Designing a nanobody against a dinitrogenase cofactor biosynthesis protein

A surface that mixes acidic side chains with exposed nonpolar ones poses a chemical problem: covering the nonpolar groups is favorable, but doing so strips water from the charges beside them. The site considered here is such a surface, on a dinitrogenase iron-molybdenum cofactor biosynthesis domain-containing protein from Campylobacterota.

The target sequence, possibly one domain of the protein, is: MVVVIPVNNDNLEEAKITSFNDANFFLFLTLSTGAKIENYKFKKSFQDEMFDYIVVNNKNEELDEVFELGARALLARKNMYVEDIVEAIMFSELDEII

The binder is a 126-residue nanobody that starts as: QVQLQESGGGLVQAGGSLTLSCAVSGLTSRVKAVGWFRQAPGKEREFVAAIRWRTQRTYYTDSVKGRFTISRDNAKNTVFLQMNSLKPEDTAVYYCAARTRLLSVLGIDEEDYDYWGQGTQVTVSS

The two are predicted to dock like this:
């Protein structure tokens, strides 16, 4: 499963979720069953690579392009660390935006 | 580098209580989780409990749920395992371990733990 998170920096351990406008990077996470991070990379945008989910920090994000790419969206809280988001995904604690 | 030192092991009667401590030192800013594992004689080492360092979310193996509590002292970089209603089956060497890598979020697999203490013996008599 590939999950994208807009983040404030390219340090996996310190990165926090941002809005699309405030993102310095889009983090691509490859997650296994049980939410283990198998691979990660930081990109400047999310449009040029396939993914299953994007995580957003507010419900008013513009998601038309995400849905046109065939991906889905999950709602996290503001200022969550990457590790906290991955944990929340594993416990199904993030609501999907439809 | 992260160092771990267990303390608080000993002999206790069945039904009794014991608190293990794990002092965590060194590059503690790199620690993502601390866990307790145990190894009974002739058995493989098994997961007991873990606590996420930042969130303090806790995880337990089924056989200790409701009896054991893992917690963290924020001021002293110390992790505790409060063991209540102890059974002879809880007799083991207890290890604390730290995970500094993000490759596993749950931290229930011992392969995900990269720093280990020397262990402390817990013996529960009938």
């Amino acid at each position: 499963m590939v999950v994208v998170i807009p983040v404030n920096n390219d340090n996996l351990e310190e990165a926090k979720i941002t809005s699309f406008n405030d993102a310095n990077f889009f983090l691509f996470l490859t997650l296994s069953t049980g939410a283990k991070i198998e691979n990660y990379k930081f990109k400047k945008s999310f449009q040029d690579e396939m993914f299953d989910y994007i995580v957003v920090n507010n419900k008013n994000e513009e998601l038309d392009e995400v849905f046109e790419l065939g991906a889905r969206a999950l709602l996290a809280r503001k200022n969550m660390y990457v590790e906290d988001i991955v944990e929340a995904i594993m416990f199904s604690e993030l609501d999907e935006i439809i | 580098q992260v160092q771990l030192q267990e303390s608080g092991g000993g002999l206790v009667q069945a039904g009794g209580s014991l608190t293990l401590s794990c002092a965590v030192s060194g590059l503690t800013s790199r620690v993502k989780a601390v866990g307790w594992f145990r190894q009974a004689p002739g058995k493989e080492r098994e997961f007991v409990a873990a606590i996420r360092w930042r969130t303090q979310r806790t995880y337990y193996t089924d056989s200790v749920k409701g009896r054991f509590t893992i917690s963290r002292d924020n001021a002293k970089n110390t992790v505790f395992l409060q063991m209540n209603s102890l059974k002879p089956e809880d007799t083991a060497v207890y290890y604390c371990a730290a995970r500094t890598r993000l490759l596993s979020v749950l931290g229930i697999d011992e392969e995900d733990y990269d720093y280990w203490g020397q262990g402390t013996q817990v013996t529960v008599s009938s």

Numbering runs sequentially along each chain and follows no antibody scheme. All structures and effects on binding are a prediction model's plausible estimates, and none has been measured. Each mutant is made from, and compared with, the parent sequence, meaning the best design so far. The first parent cannot be placed on the target with confidence.

The CDR2 mutant R52->H/R54->K is a poorer predicted binder than the parent sequence. Histidine largely gives up the positive charge, while lysine keeps it with fewer hydrogen bond donors. Neither design docks reliably, so contacts cannot explain the difference.

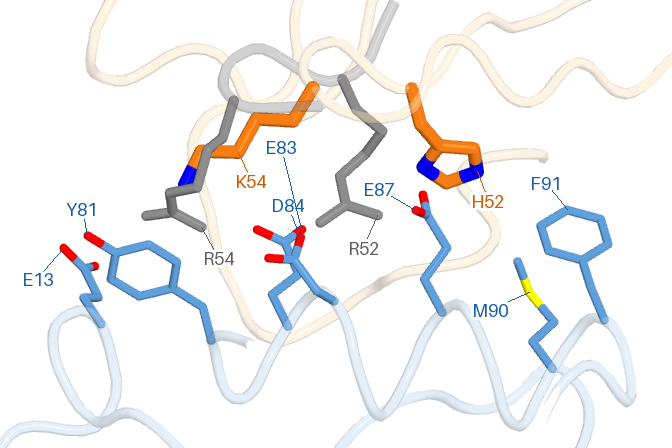
R52->H/R54->K near target E83, D84 and E87, with old side chains gray, new ones orange and target residues blue. Only one of the repeated predictions is pictured each time, with dashes for its possible hydrogen bonds; a bond that most other predictions lack is treated as absent in the text.

Combining R54->S/L103->G/S104->L is predicted to destabilize the complex. CDR2 loses a charge, and CDR3 gains a flexible glycine as its leucine moves along by one place. The binding mode remains uncertain.

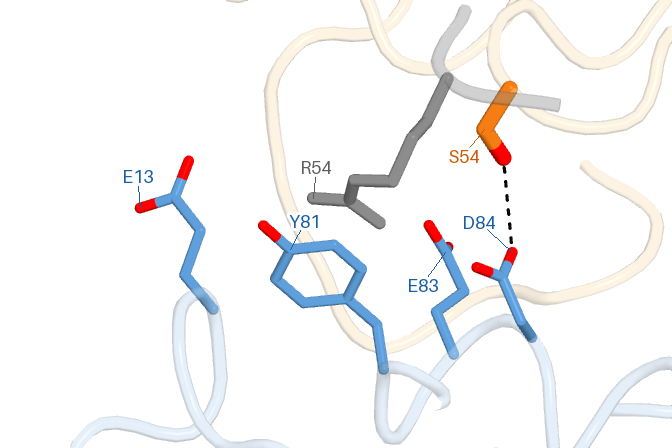
R54->S with target E13, Y81, E83 and D84.

R54->L/L106->V gives a poorer predicted binder, again without a dependable pose. Every mutant so far replaces binder R54, which hints that this arginine is useful, although it never changes alone.

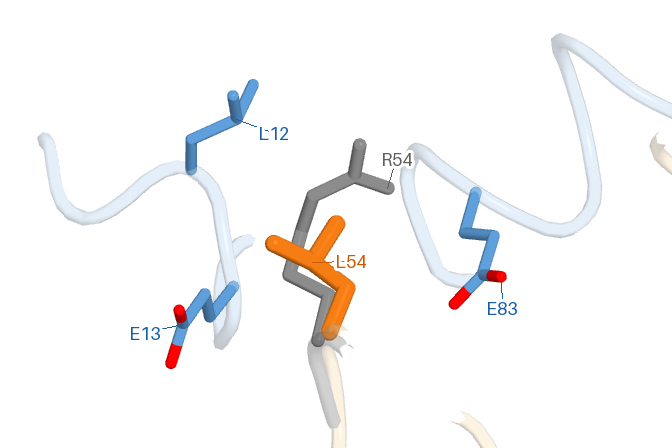
R54->L with target L12, E13 and E83, the old binder laid onto the new pose.

The edits K32->D/R99->H, in CDR1 and CDR3, are predicted to destabilize the complex. Making the binder more negative may suit an acidic target badly, but no trustworthy geometry is available to support that reading.

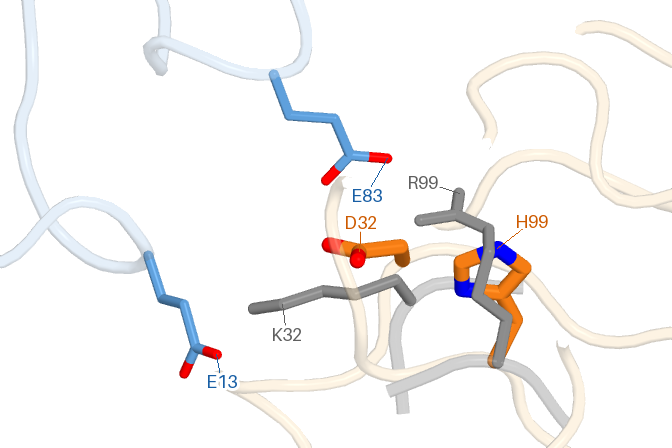
K32->D/R99->H with target E13 and E83.

With K32->L/T58->A, the nanobody is a far better predicted binder, and both edits enter the parent sequence. A defined pose emerges, in which binder L32 rests against target E13 while A58, in CDR2, makes no lasting contact. Leucine may suit the aliphatic stem of the glutamate, but the alanine could equally act through loop shape, so neither can take sole credit.

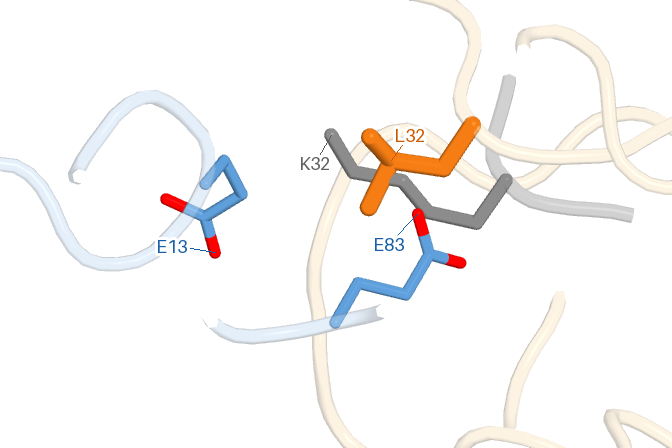
K32->L with target E13 and E83.

In CDR3, L103->Y/V105->H is predicted to destabilize the complex greatly. Binder L103 forms a main-chain hydrogen bond with target I37, whereas Y103 only grazes that strand. H105 keeps the valine's contacts with target V86 and E87, reaches M90, and hydrogen bonds to the backbone of G34 and A35. Elsewhere, the salt bridges to target K36 and a hydrogen bond from binder R54 disappear. The larger side chains may win their new contacts by pushing the loop off the strand.

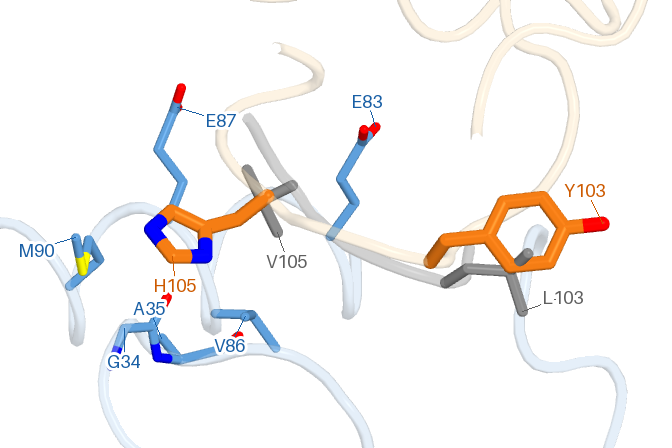
L103->Y/V105->H with target G34, A35, V86, E87 and M90.

Further along CDR3, D109->E/D112->P yields a far poorer predicted binder. Both aspartates form salt bridges with target K36, and neither replacement holds any contact. The pose shifts, breaking the main-chain bond to target I37 and the bridge from binder R52 to target D84. Proline restricts the backbone, so a distorted loop may matter more than the lost charge pairs.

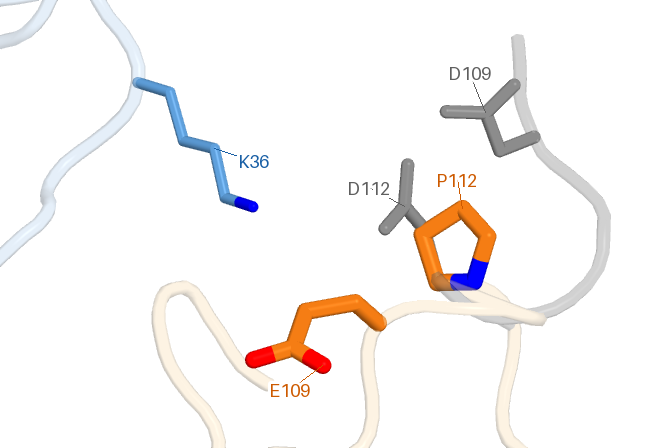
D109->E/D112->P with target K36, the old binder laid onto the new pose.

The mutant R52->Y/R54->D/L102->F is a far poorer predicted binder. In the parent sequence, R52 pairs with target E83, D84 and E87, and R54 with target E14 and E83. Tyrosine preserves the packing without the salt bridges, and aspartate puts a negative charge beside target D84. Binder F102 extends the leucine's contacts to target V82 and V86, but any benefit is probably outweighed by the lost charge complementarity.

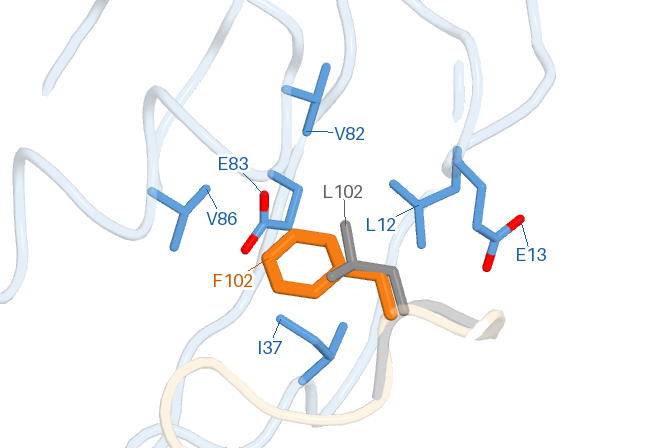
L102->F with target L12, E13, I37, V82, E83 and V86.

For R52->Y/R57->I/Y59->M, all in CDR2, the prediction is a strongly destabilized complex. Binder R57 normally lies against target F91 and pairs with E87 and E93, while binder Y59 touches the same ring and hydrogen bonds to target E87. With these and R52 replaced, no reliable pose remains. Arginine plausibly suits this patch because it can cover a nonpolar group while compensating the acids around it.

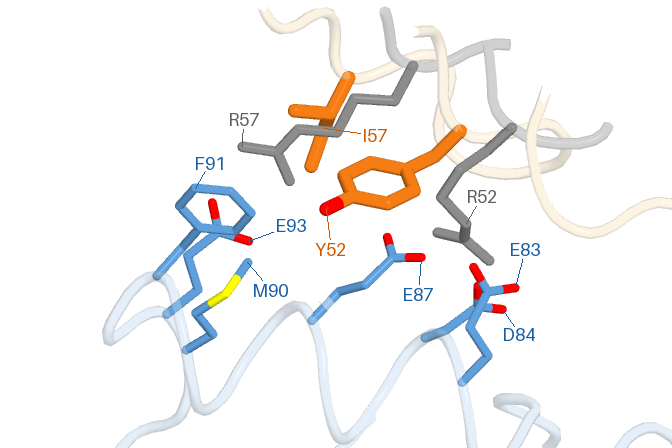
R52->Y/R57->I with target E83, D84, E87, M90, F91 and E93.

S29->Y/L103->E makes a poorer predicted binder. Position 29, in CDR1, has no stable contact before or after, and E103 retains the main-chain bond to target I37. Binder R54 loses its hydrogen bond to the backbone of target E13, but the contacts otherwise explain little. Another acid may simply be unwelcome near this target.

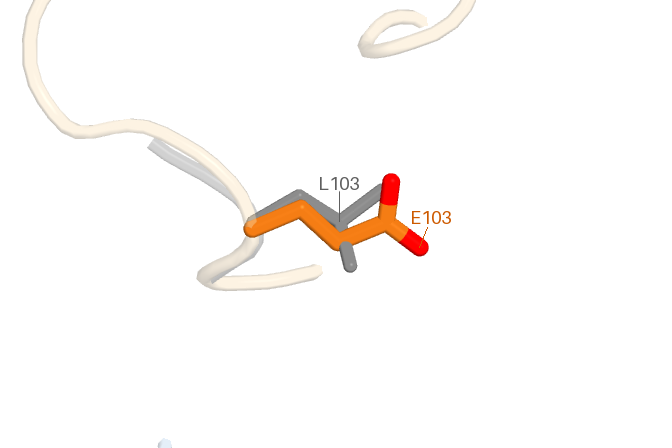
L103->E, with no target residue close enough to be drawn.

The CDR3 pair L102->S/E111->M is predicted to destabilize the complex severely. Binder L102 nestles among target L12, E13, I37 and E83. Serine hydrogen bonds to that last residue but no longer reaches I37, and the contacts of binder R54 rearrange. Since E111 only brushes target K36, the loss of nonpolar bulk at 102 is the likelier cause.

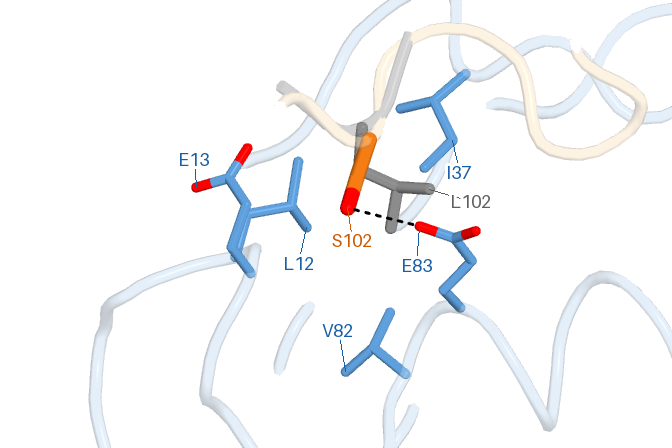
L102->S with target L12, E13, I37, V82 and E83.

Introducing R52->L/R99->M/D109->N produces a poorer predicted binder. Each edit removes ionic contacts: those of R52 with the target's acidic helix, of R99 with target E83, and of D109 with target K36. The neutral replacements make little or no contact, and this mutant alone cannot say which loss matters.

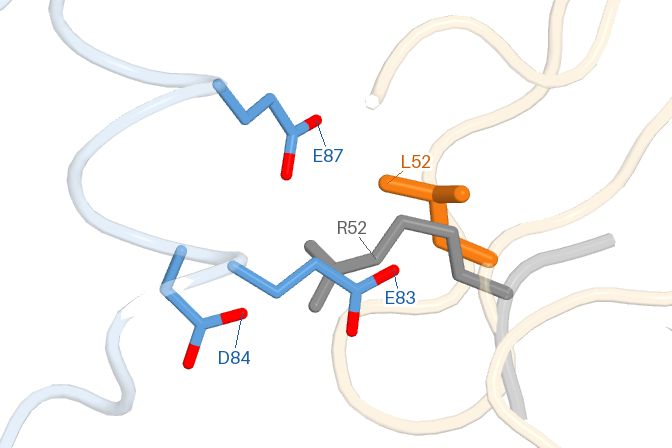
R52->L with target E83, D84 and E87.

R52->Q/D109->W is predicted to destabilize the complex. Glutamine offers a hydrogen bond to target E87 in place of the arginine's salt bridges. Tryptophan leans on target K36, which loses both its aspartate partners. A neutral polar group at 52 thus seems an incomplete substitute for a charge.

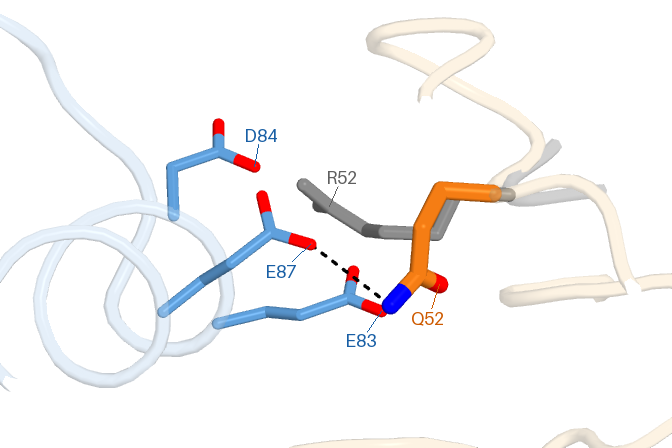
R52->Q with target E83, D84 and E87.

The mutant Y59->F/V105->I/L106->T is a better predicted binder and becomes the parent sequence. Isoleucine, one carbon larger than valine, adds target A35 and M90 to the existing contacts with V86 and E87, plausibly filling the space between strand and helix. Binder T106 stays against target M90. F59 keeps its contact with target F91 but cannot hydrogen bond to E87, a role that binder T55 takes up. Both salt bridges to target K36 are lost, which suggests that they are dispensable.

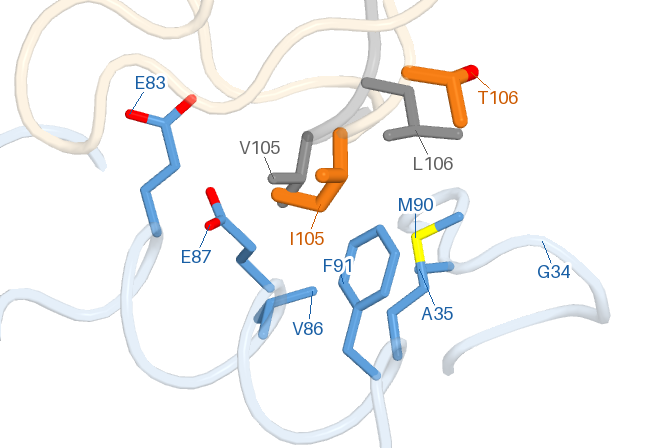
V105->I/L106->T with target A35, V86, E87, M90 and F91.

Applied to this parent, L32->H/I105->V/I108->S is predicted to destabilize the complex greatly. Histidine keeps the leucine's packing and adds a hydrogen bond to target E83, and position 108 has no persistent contact in either form. Valine, however, loses target A35, and binder L102 no longer packs against target E13. Looser CDR3 packing may contribute, though these modest changes hardly account for so large an effect.

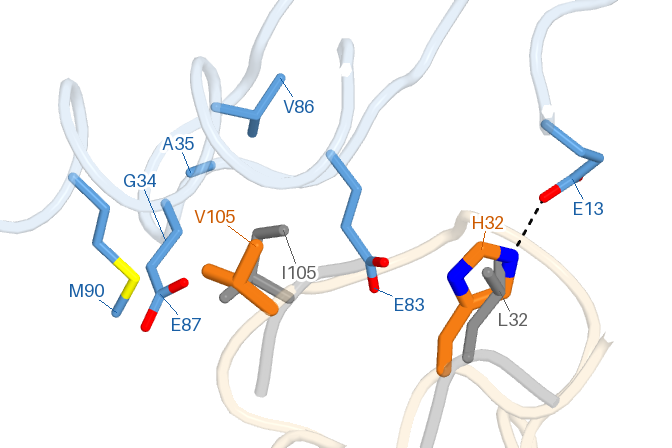
L32->H/I105->V with target E13, A35, E83, V86, E87 and M90.

R57->E/I105->V gives a far poorer predicted binder, which can no longer be placed reliably. Glutamate puts a negative charge where arginine paired with target E87 and E93. Because earlier parents dock with V105, the charge reversal is the more probable reason that the pose is lost.

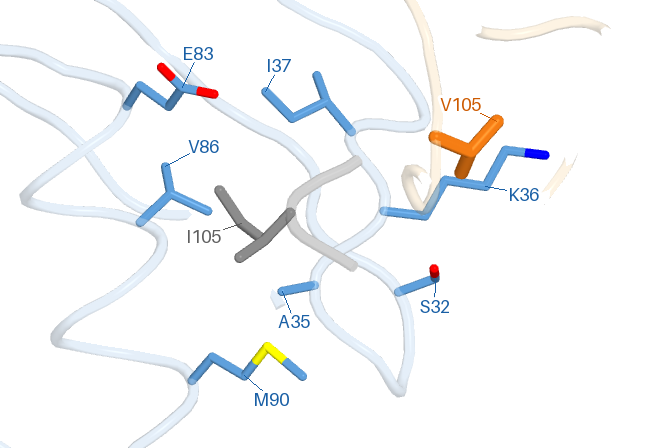
I105->V with target A35, I37, V86 and M90, the mutant laid onto the earlier design's pose.

The CDR3 edits R99->M/L103->F are predicted to stabilize the complex, and both are kept. Methionine gives up the salt bridge to target E83, while F103 preserves the main-chain bond to target I37. Binder R101 gains a bridge to target E13 as L32 leaves that residue, and binder R52 loses its bridge to target D84. These exchanges do not clearly explain the gain, which may reflect loop conformation. They do suggest that the earlier mutant containing M99 suffered from its other edits.

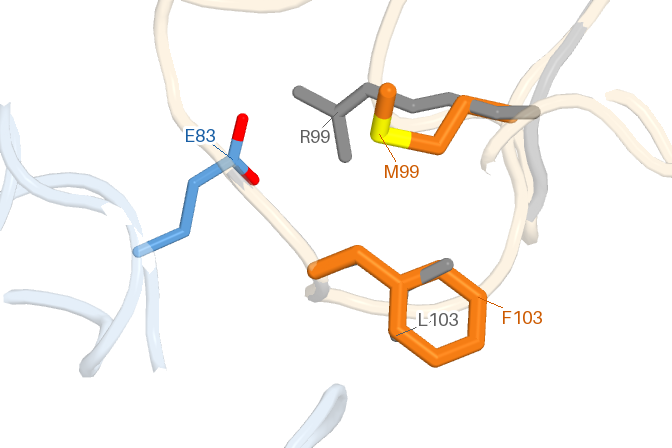
R99->M/L103->F with target E83.

The best design overall therefore carries K32->L/T58->A/Y59->F/R99->M/L103->F/V105->I/L106->T. It is a far better predicted binder than the start, with a confidently modelled interface.

Its sequence is: QVQLQESGGGLVQAGGSLTLSCAVSGLTSRVLAVGWFRQAPGKEREFVAAIRWRTQRAFYTDSVKGRFTISRDNAKNTVFLQMNSLKPEDTAVYYCAAMTRLFSITGIDEEDYDYWGQGTQVTVSS

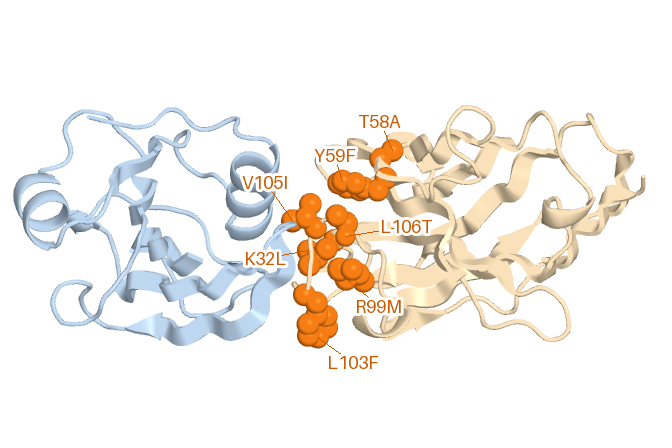
The whole final complex, with the target pale blue, the binder pale orange and side chains that differ from the start as orange spheres.

Against this target, the predictions favor a binder that meets the acidic helix with CDR2 arginines, R52 and R54 around target E83 and D84, and R57 at target E87 and E93. They also favor nonpolar packing beside these charges: binder L102 against target L12 and I37, I105 among target A35, V86 and M90, F59 on target F91, and L32 along target E83. Binder T55 and R101 add polar links, and T106 touches target M90. Binder position 103 pairs through its backbone with target I37, and carries leucine or phenylalanine in the favored designs.

Although no edit is tested alone, the predictions argue against neutral or acidic replacements for the CDR2 arginines, a small polar residue at 102, and CDR3 edits that break the backbone pairing. Salt bridges to target K36, or from binder position 99, appear optional.